A nanobody against an Acinetobacter DUF4065 domain-containing protein

The starting design is a 113-residue nanobody that rests against the helices and chain end of its target, a DUF4065 domain-containing protein from Acinetobacter. All structures and binding effects described here are inferred by computation, not observed.

Target: MNNYSAMDVANFIVWYANNVLNRKSLTPLKLQKILYYVQGTFLADHNRPLFNEAIQKWQYGPVVPSVYFEFKDYGISHIDRPRSTFSFQQSEEGGLGFKFDDFDHTKIAVDSLVFNHISKVVELLIDERPFDLVNKTHAEIMWSRDQEKILNGIRDIEYCNEEVAQYFKENPLF

Starting nanobody: DVQLQASGGGSVQAGGSLRLSCVASQNVFSNRMAGWYRQVPGSQRERVALIGVVIIEYAGSVEGRFTISRDNAKNSIYLQMNNLKPEDSAVYYCRAGVSSEYWGQGTQVTVSS

Modelled complex:
């Protein structure tokens, strides 16, 4: 079982929308919603998270903050390519180094379980209007129960993986 | 204002074939995930087949026997059902969309042994 970061999954979503689906409609807002549904349905179908980063409850629905900060400069525009990722590694010369890795879609593409899961969720949602997805997340009990806290500016409220898994077992996305 | 019209159901003997059609009043199939569902009275509706931009998926119970297809020029999706079994008897529904769902009224399929 491969472990993926939320950025790995987000970059794959960006790559798939641009390179497989040739879509120009993937904004930062929509990316966050698709990322949430990828994780939520994966929890329901496979009883484990696809990535370990927490999903937070924001005014416009679920957000993974690390992914938000990487793509926020697109504003309301289409995200046209994946972002390089940052890592620490032991260099071949023996010192500690920093590495920026270009995105390689084949890492996920050869993992058929994960590839099939992400691609299906992207195809389900890519052509939905961004605020229809926001409204859909707002109608889910996990978000709506905390609505007053969220709208009053209480920060760092997280989705619970077990609750999300149960919700999507009972309420399949498609 | 978008209407999906499912048709093509009927009664057949086990082993027979049927072709279901779902026609949309507007272009809702060309850029959306669409699918066929079925429901037996007293049971939950189950997804039978799904067609996206590039992916196609089937329920395990129908894989190899059913084929979903799409004709964007006719605003239609289809379900070719071969080698039908009595357990395939149900009302079949077509669907488009996720957040703004569009559903057909259903067409009855009855397979006698």
């Amino acid at each position: 079982m491969n472990n993926y970061s939320a950025m790995d999954v987000a970059n794959f979503i960006v790559w798939y929308a641009n390179n497989v689906l040739n879509r120009k409609s993937l904004t930062p807002l929509k990316l966050q919603k698709i990322l949430y549904y990828v994780q939520g349905t994966f929890l329901a179908d496979h009883n484990r998270p696809l990535f370990n980063e927490a999903i937070q409850k924001w005014q416009y629905g679920p957000v993974v903050p690390s992914v938000y900060f990487e793509f926020k400069d697109y504003g309301i525009s289409h995200i046209d390519r994946p972002r390089s990722t940052f890592s620490f590694q032991q260099s071949e010369e023996g010192g500690l180094g920093f590495k920026f890795d270009d995105f390689d879609h084949t890492k996920i593409a050869v993992d058929s379980l994960v590839f099939n899961h992400i691609s299906k969720v992207v195809e389900l949602l890519i052509d939905e209007r961004p605020f229809d997805l926001v409204n859909k997340t707002h109608a889910e009990i996990m978000w709506s129960r905390d609505q007053e806290k969220i709208l009053n500016g209480i920060r760092d409220i997280e989705y619970c993986n077990e609750e999300v898994a149960q919700y999507f077992k009972e309420n399949p996305l498609f | 204002d978008v209407q999906l019209q499912a048709s093509g159901g009927g009664s057949v003997q086990a082993g027979g074939s049927l072709r279901l059609s779902c026609v949309a009043s507007q272009n809702v199939f060309s850029n959306r995930m669409a699918g066929w569902y079925r429901q037996v009275p007293g049971s939950q509706r189950e997804r039978v087949a799904l067609i996206g931009v590039v992916i196609i998926e089937y329920a395990g119970s129908v894989e190899g026997r059913f084929t979903i297809s799409r004709d964007n020029a006719k605003n239609s999706i289809y379900l070719q059902m071969n080698n039908l079994k009595p357990e395939d008897s149900a009302v079949y529904y077509c669907r488009a969309g996720v957040s703004s769902e569009y559903w057909g009224q259903g067409t009855q399929v009855t397979v006698s042994s």

Numbering is sequential along each chain and follows no antibody scheme. In CDR2, binder Val53, Val54 and Ile55 make backbone hydrogen bonds to target Glu123 and pack on target Leu21, Val20 and Lys120, respectively. Binder Met33, Tyr37, Arg47, Leu50 and Arg95 gather around the target's last residue, Phe174, while CDR3 reaches target Leu124, Leu125 and Glu128. Each mutant is made from, and compared with, the best design so far, called the parent.

The first mutant is Arg95→Leu + Ser99→Asp. In CDR3, Arg95 packs on target Phe174, and Ser99 hydrogen-bonds to target Glu128 and touches Asp132. Bearing these swaps, the binder is predicted to bind far less strongly. No reliable binding arrangement emerges, and this pair alone cannot show which swap is responsible.

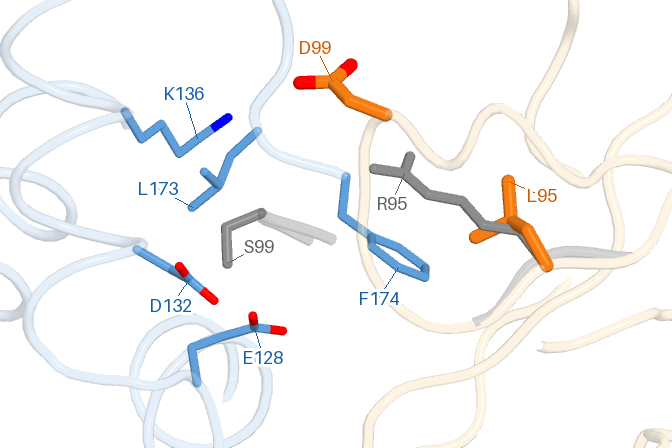
Arg95→Leu + Ser99→Asp laid onto the parent's pose near target Glu128, Asp132 and Phe174, with old side chains gray, new ones orange and target residues blue. Only one of the repeated predictions is pictured each time, with dashes for its possible hydrogen bonds; the text follows the consensus of the predictions, so the two can differ.

Val98→Pro alters the CDR3 residue that lies against target Leu124, Leu125, Leu173 and Phe174 and bonds through its backbone to Glu128. The proline form is expected to grip less tightly. Pro98 touches only target Leu124 and Glu128, and binder Arg47 loses its hydrogen bond to Phe174. Proline has no amide hydrogen to donate, and in this parent nothing seems to repay the lost contacts.

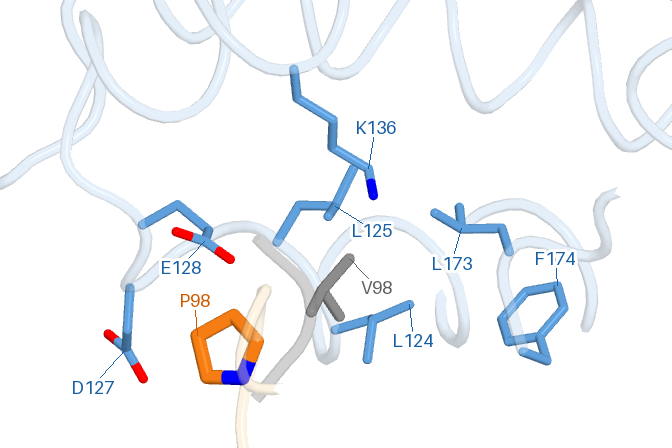
Val98→Pro with target Leu124, Leu125, Glu128 and Phe174.

Ala34→Thr + Gly52→His enlarges two small residues that graze target Phe174 and Glu123, respectively. The pair renders the binder much less potent in the prediction. His52 bonds to the target Glu123 backbone and packs on Leu124, but Thr34 finds no lasting partner, and binder Val53 loses its hold on Leu21 and Glu123. Added bulk may displace CDR2, though neither swap is isolated.

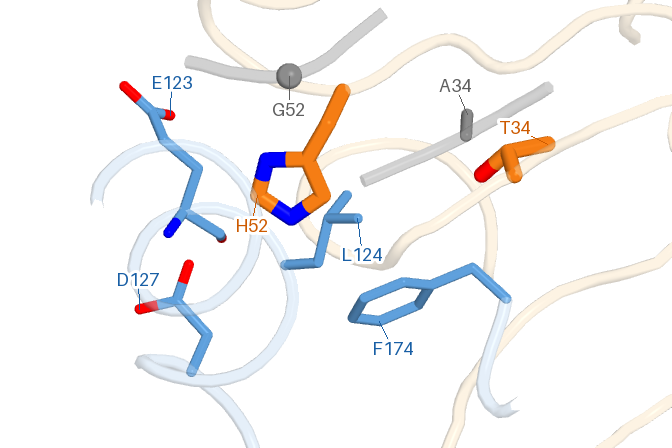
Ala34→Thr + Gly52→His with target Glu123, Leu124 and Phe174.

Ser99→Asp now comes alone, replacing the serine beside target Glu128 and Asp132. With it, the modelled binder appears to bind less tightly. Asp99 makes no stable contact, plausibly because these acidic neighbors repel it. The loss is smaller than in the first mutant, suggesting that Arg95→Leu also did harm there.

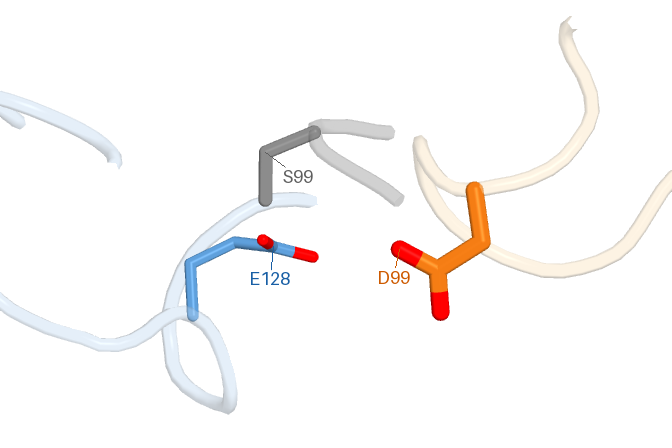
Ser99→Asp beside target Glu128, with the parent laid onto the mutant's pose.

Leu50→Ile reshapes a CDR2 side chain that packs on target Phe174. Judged against the parent, it confers diminished predicted binding. Ile50 leaves the ring and merely brushes target Lys120. Moving the branch nearer the backbone probably spoils the fit, even though size and hydrophobicity are preserved.

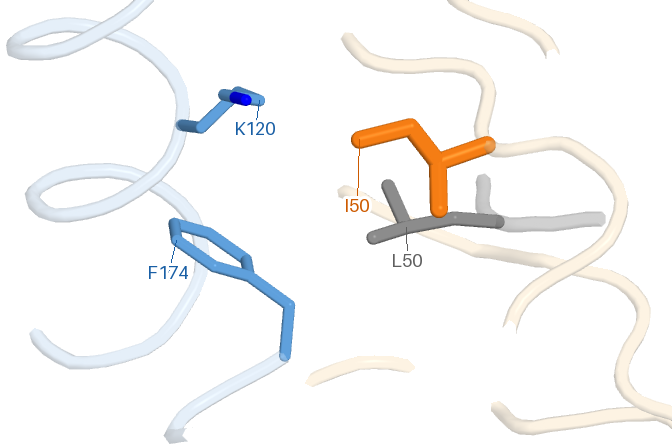
Leu50→Ile with target Lys120 and Phe174.

Val54→Leu lengthens the residue that touches target Val20 and bonds through its backbone to Glu123. Against the parent, it is predicted to lose on binding. Leu54 keeps Val20 and reaches target Phe115, but its backbone bond disappears, as do hydrogen bonds from CDR3 to Glu128. The extra reach may pull the binder out of register.

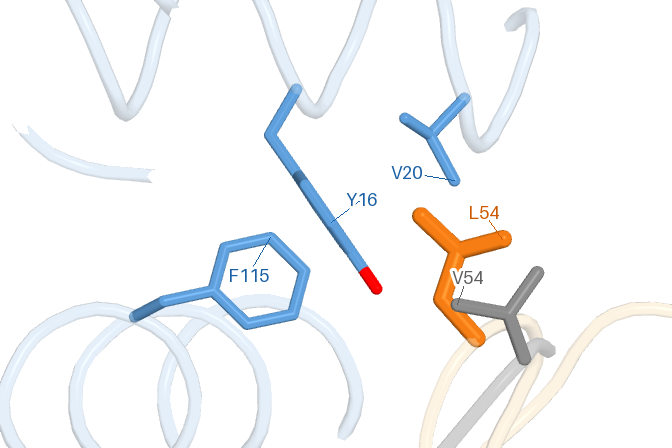
Val54→Leu near target Tyr16, Val20 and Phe115, with the parent laid onto the mutant's pose.

Val53→Ile adds a carbon to the residue that meets target Leu21 and bonds to Glu123. Bearing this swap, the binder is computed to bind more strongly. Ile53 keeps both contacts and adds target Arg23, while binder Val54 gains Leu21. Isoleucine probably fills spare room while retaining valine's β-branch, which suits an extended backbone. This mutant becomes the parent.

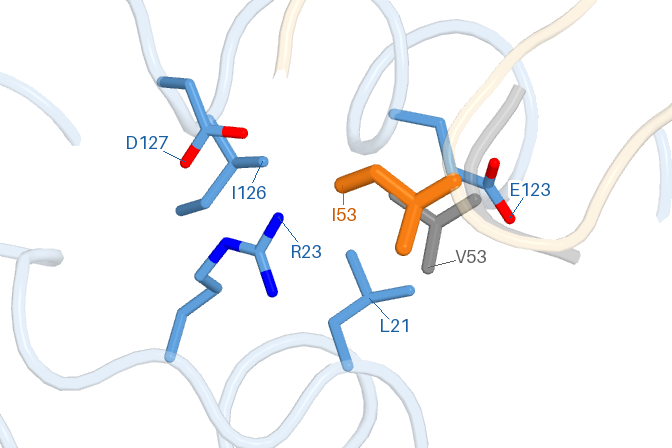
Val53→Ile with target Leu21, Arg23 and Glu123.

Ile53→Leu tries the isomer at the same position, against target Leu21, Arg23 and Glu123. The leucine form is predicted to grip far less tightly. It gives up only Arg23, which valine also lacked, so contacts hardly explain the size of the drop. Loss of the β-branch is a plausible cause.

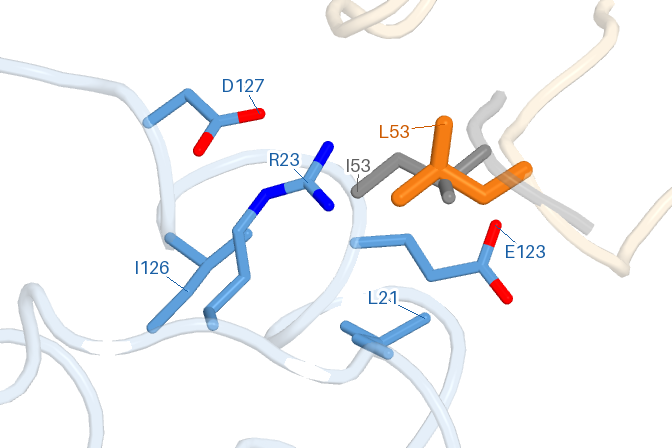
Ile53→Leu with target Leu21, Arg23 and Glu123.

Val98→Pro returns in the Ile53 parent, where the valine touches target Lys136 as well as its earlier partners. Here it renders the binder more potent in the prediction. Pro98 packs on target Leu124, Leu125 and Glu128, and binder Arg32 gains a salt bridge to Glu128. Unlike before, the Leu125 contact and binder Arg47's hydrogen bond both survive. Ile53 may seat the binder so that a stiffer CDR3 fits, which would explain one swap having opposite effects. Pro98 is carried forward.

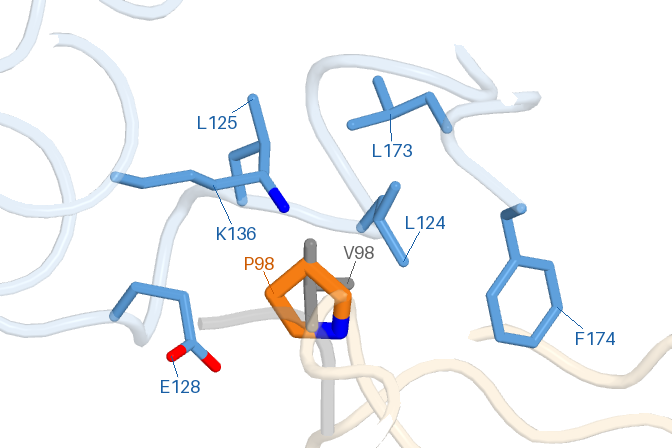
Val98→Pro with target Leu124, Leu125, Glu128 and Lys136.

Val54→Lys + Gly97→Pro changes a valine that contacts target Leu21 and Glu123 and a glycine that skims Leu124 and Phe174. With both, the modelled binder appears to bind much less tightly. Lys54 keeps its contacts and adds target Val20, while Pro97 takes over Leu124 from binder Pro98. Binder Met33 and Arg47 lose their hold on Phe174. Consecutive prolines may distort CDR3, but the lysine could share the blame.

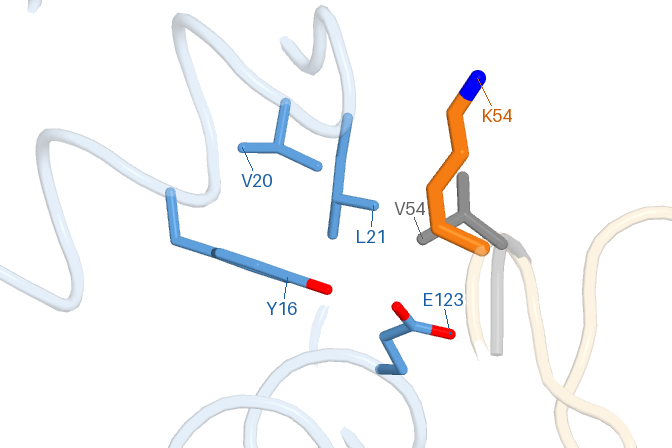
Val54→Lys with target Tyr16, Val20, Leu21 and Glu123.

Arg95→Glu reverses the charge of a residue that packs on target Phe174 and now also bonds to the Leu173 backbone. Judged against the parent, it confers greatly diminished predicted binding. The model finds no dependable pose. Glutamate cannot donate that hydrogen bond and may be repelled by the carboxylate ending the modelled target chain.

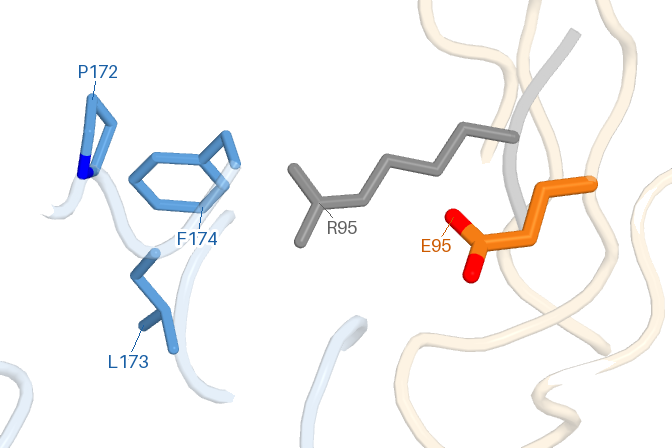
Arg95→Glu with target Pro172, Leu173 and Phe174.

Ile55→Arg replaces a residue that lies along target Ser119, Lys120 and Glu123, with a backbone bond to the last. It is expected to lose heavily to the parent on binding. Arg55 gains a hydrogen bond to Ser119 and a salt bridge to Glu123, yet the backbone bond is gone. Exposed polar contacts probably cannot replace a compact hydrophobic residue that steadies the backbone.

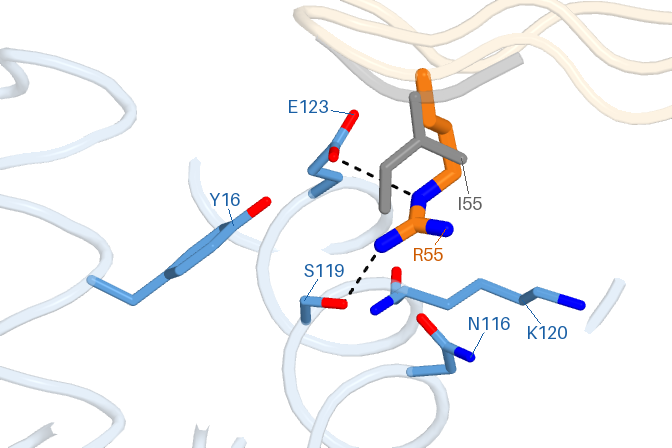
Ile55→Arg with target Ser119, Lys120 and Glu123.

Pro98→Ser removes the ring that rests on target Leu124, Leu125 and Glu128. Bearing serine, the binder is predicted to bind less strongly. Ser98 retains only Leu124, and binder Met33 and Arg95 slip off Phe174, although Tyr37 and Arg47 move onto it. A small polar residue seems a poor cover for this leucine patch.

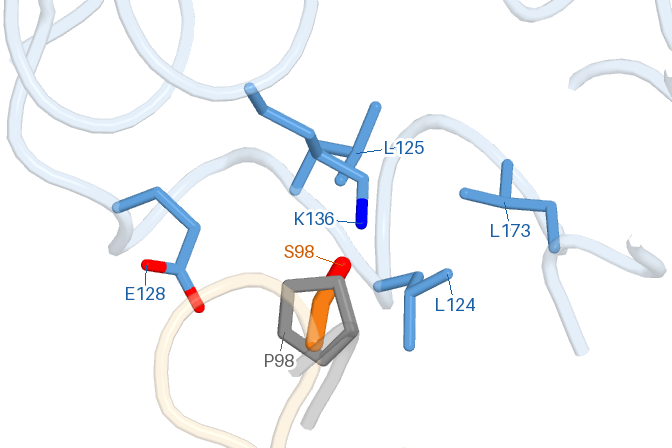
Pro98→Ser with target Leu124, Leu125 and Glu128.

Asn31→Thr alters a CDR1 residue in glancing contact with target Arg23 and Asp127. The threonine form is computed to grip less tightly. Thr31 brushes only Asp127, and binder Arg32 loses its salt bridge to Glu128. These peripheral changes offer no firm explanation.

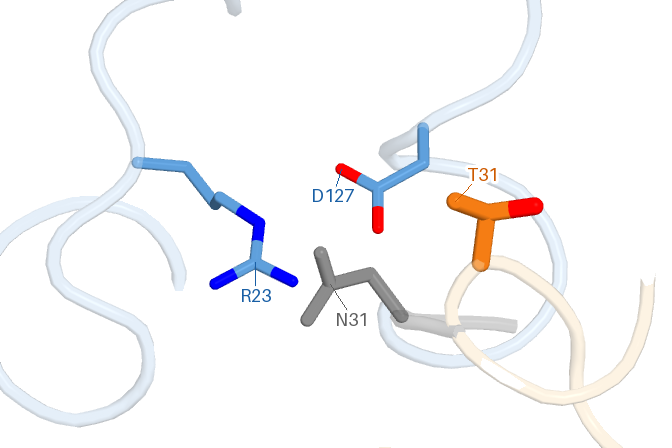
Asn31→Thr with target Arg23 and Asp127.

Ala34→Ile enlarges the CDR1 residue at the fringe of target Phe174. It leaves the binder about as potent in the prediction, so the parent stays. Ile34 remains marginal, and binder Leu50 gains target Lys120. Binder Arg32's salt bridge breaks again, this time without evident cost, suggesting that it is dispensable.

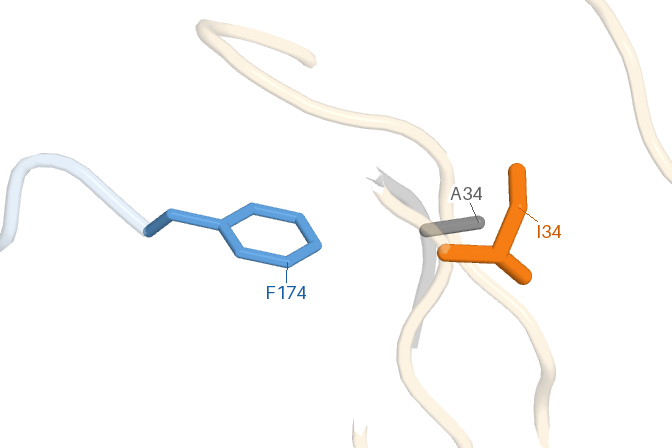
Ala34→Ile with target Phe174.

Ala34→Phe + Glu57→Gln changes that same alanine along with the CDR2 glutamate that forms a salt bridge to target Lys120. With this pair, the modelled binder appears to bind more tightly. Phe34 still only grazes Phe174, while Gln57 trades Lys120 for a hydrogen bond to the target Asn116 backbone. Binder Leu50 packs on Lys120, and Arg47 packs on Phe174 again. Glutamine's amide can donate a bond that glutamate cannot, but neither swap can be credited alone. Both are carried forward.

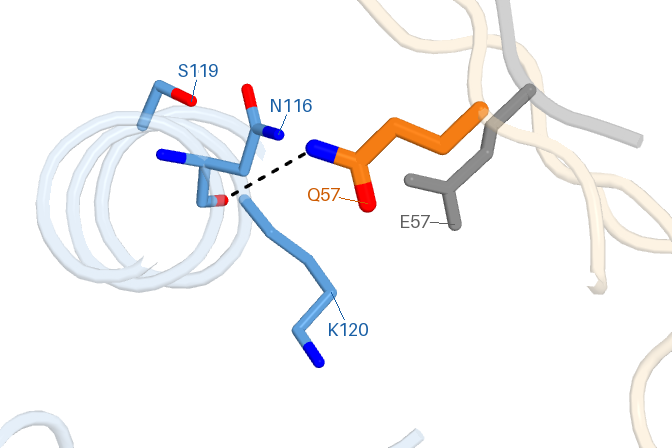
Glu57→Gln with target Asn116, Ser119 and Lys120.

Gly97→Asn adds a side chain where CDR3 passes lightly over target Leu124 and Phe174. Judged against the parent, it confers sharply diminished predicted binding. Asn97 packs on Leu124, but binder Arg95 loses Phe174. As the Pro97 mutant also hinted, this spot may need glycine's small size or backbone freedom.

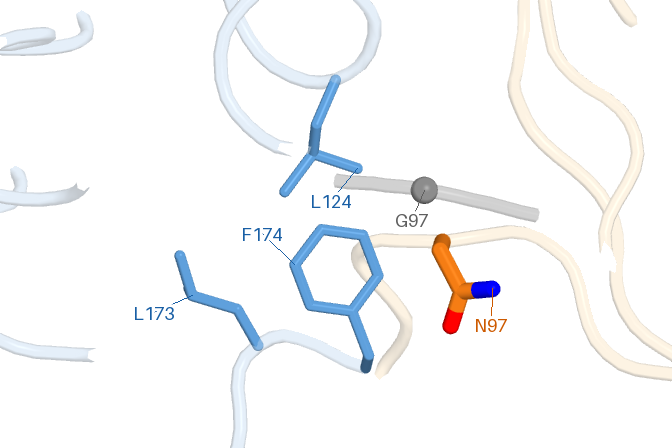
Gly97→Asn with target Leu124, Leu173 and Phe174.

The best design carries Ala34→Phe + Val53→Ile + Glu57→Gln + Val98→Pro. Its interface is modelled with confidence, and its predicted binding is far better than that of the start.

Final nanobody: DVQLQASGGGSVQAGGSLRLSCVASQNVFSNRMFGWYRQVPGSQRERVALIGIVIIQYAGSVEGRFTISRDNAKNSIYLQMNNLKPEDSAVYYCRAGPSSEYWGQGTQVTVSS

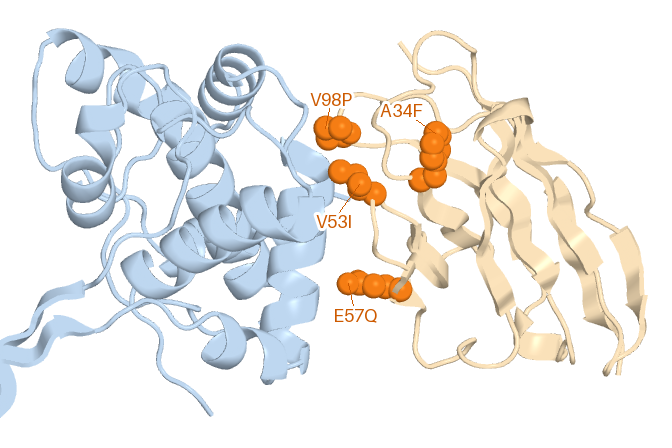
The final complex, with the target pale blue, the binder pale orange and side chains that differ from the start as orange spheres.

Against this target, the predictions favor β-branched hydrophobic residues in CDR2: Ile53 and Val54 on target Leu21, and Ile55 along Ser119 and Lys120, each with a backbone bond to Glu123. They favor binder Met33, Arg47 and Arg95 around target Phe174, leucine at binder position 50, and Gly97 followed by a nonpolar residue over target Leu124 and Leu125, preferably Pro98 once Ile53 is present. Binder Phe34 and Gln57 are supported only as a pair. They disfavor acidic residues at binder positions 95 and 99, leucine at 53 or 54, arginine at 55, threonine at 31, serine at 98 and the larger residues tried at 97. New contacts tend not to help when they cost the CDR2 backbone bonds or the hold on target Phe174.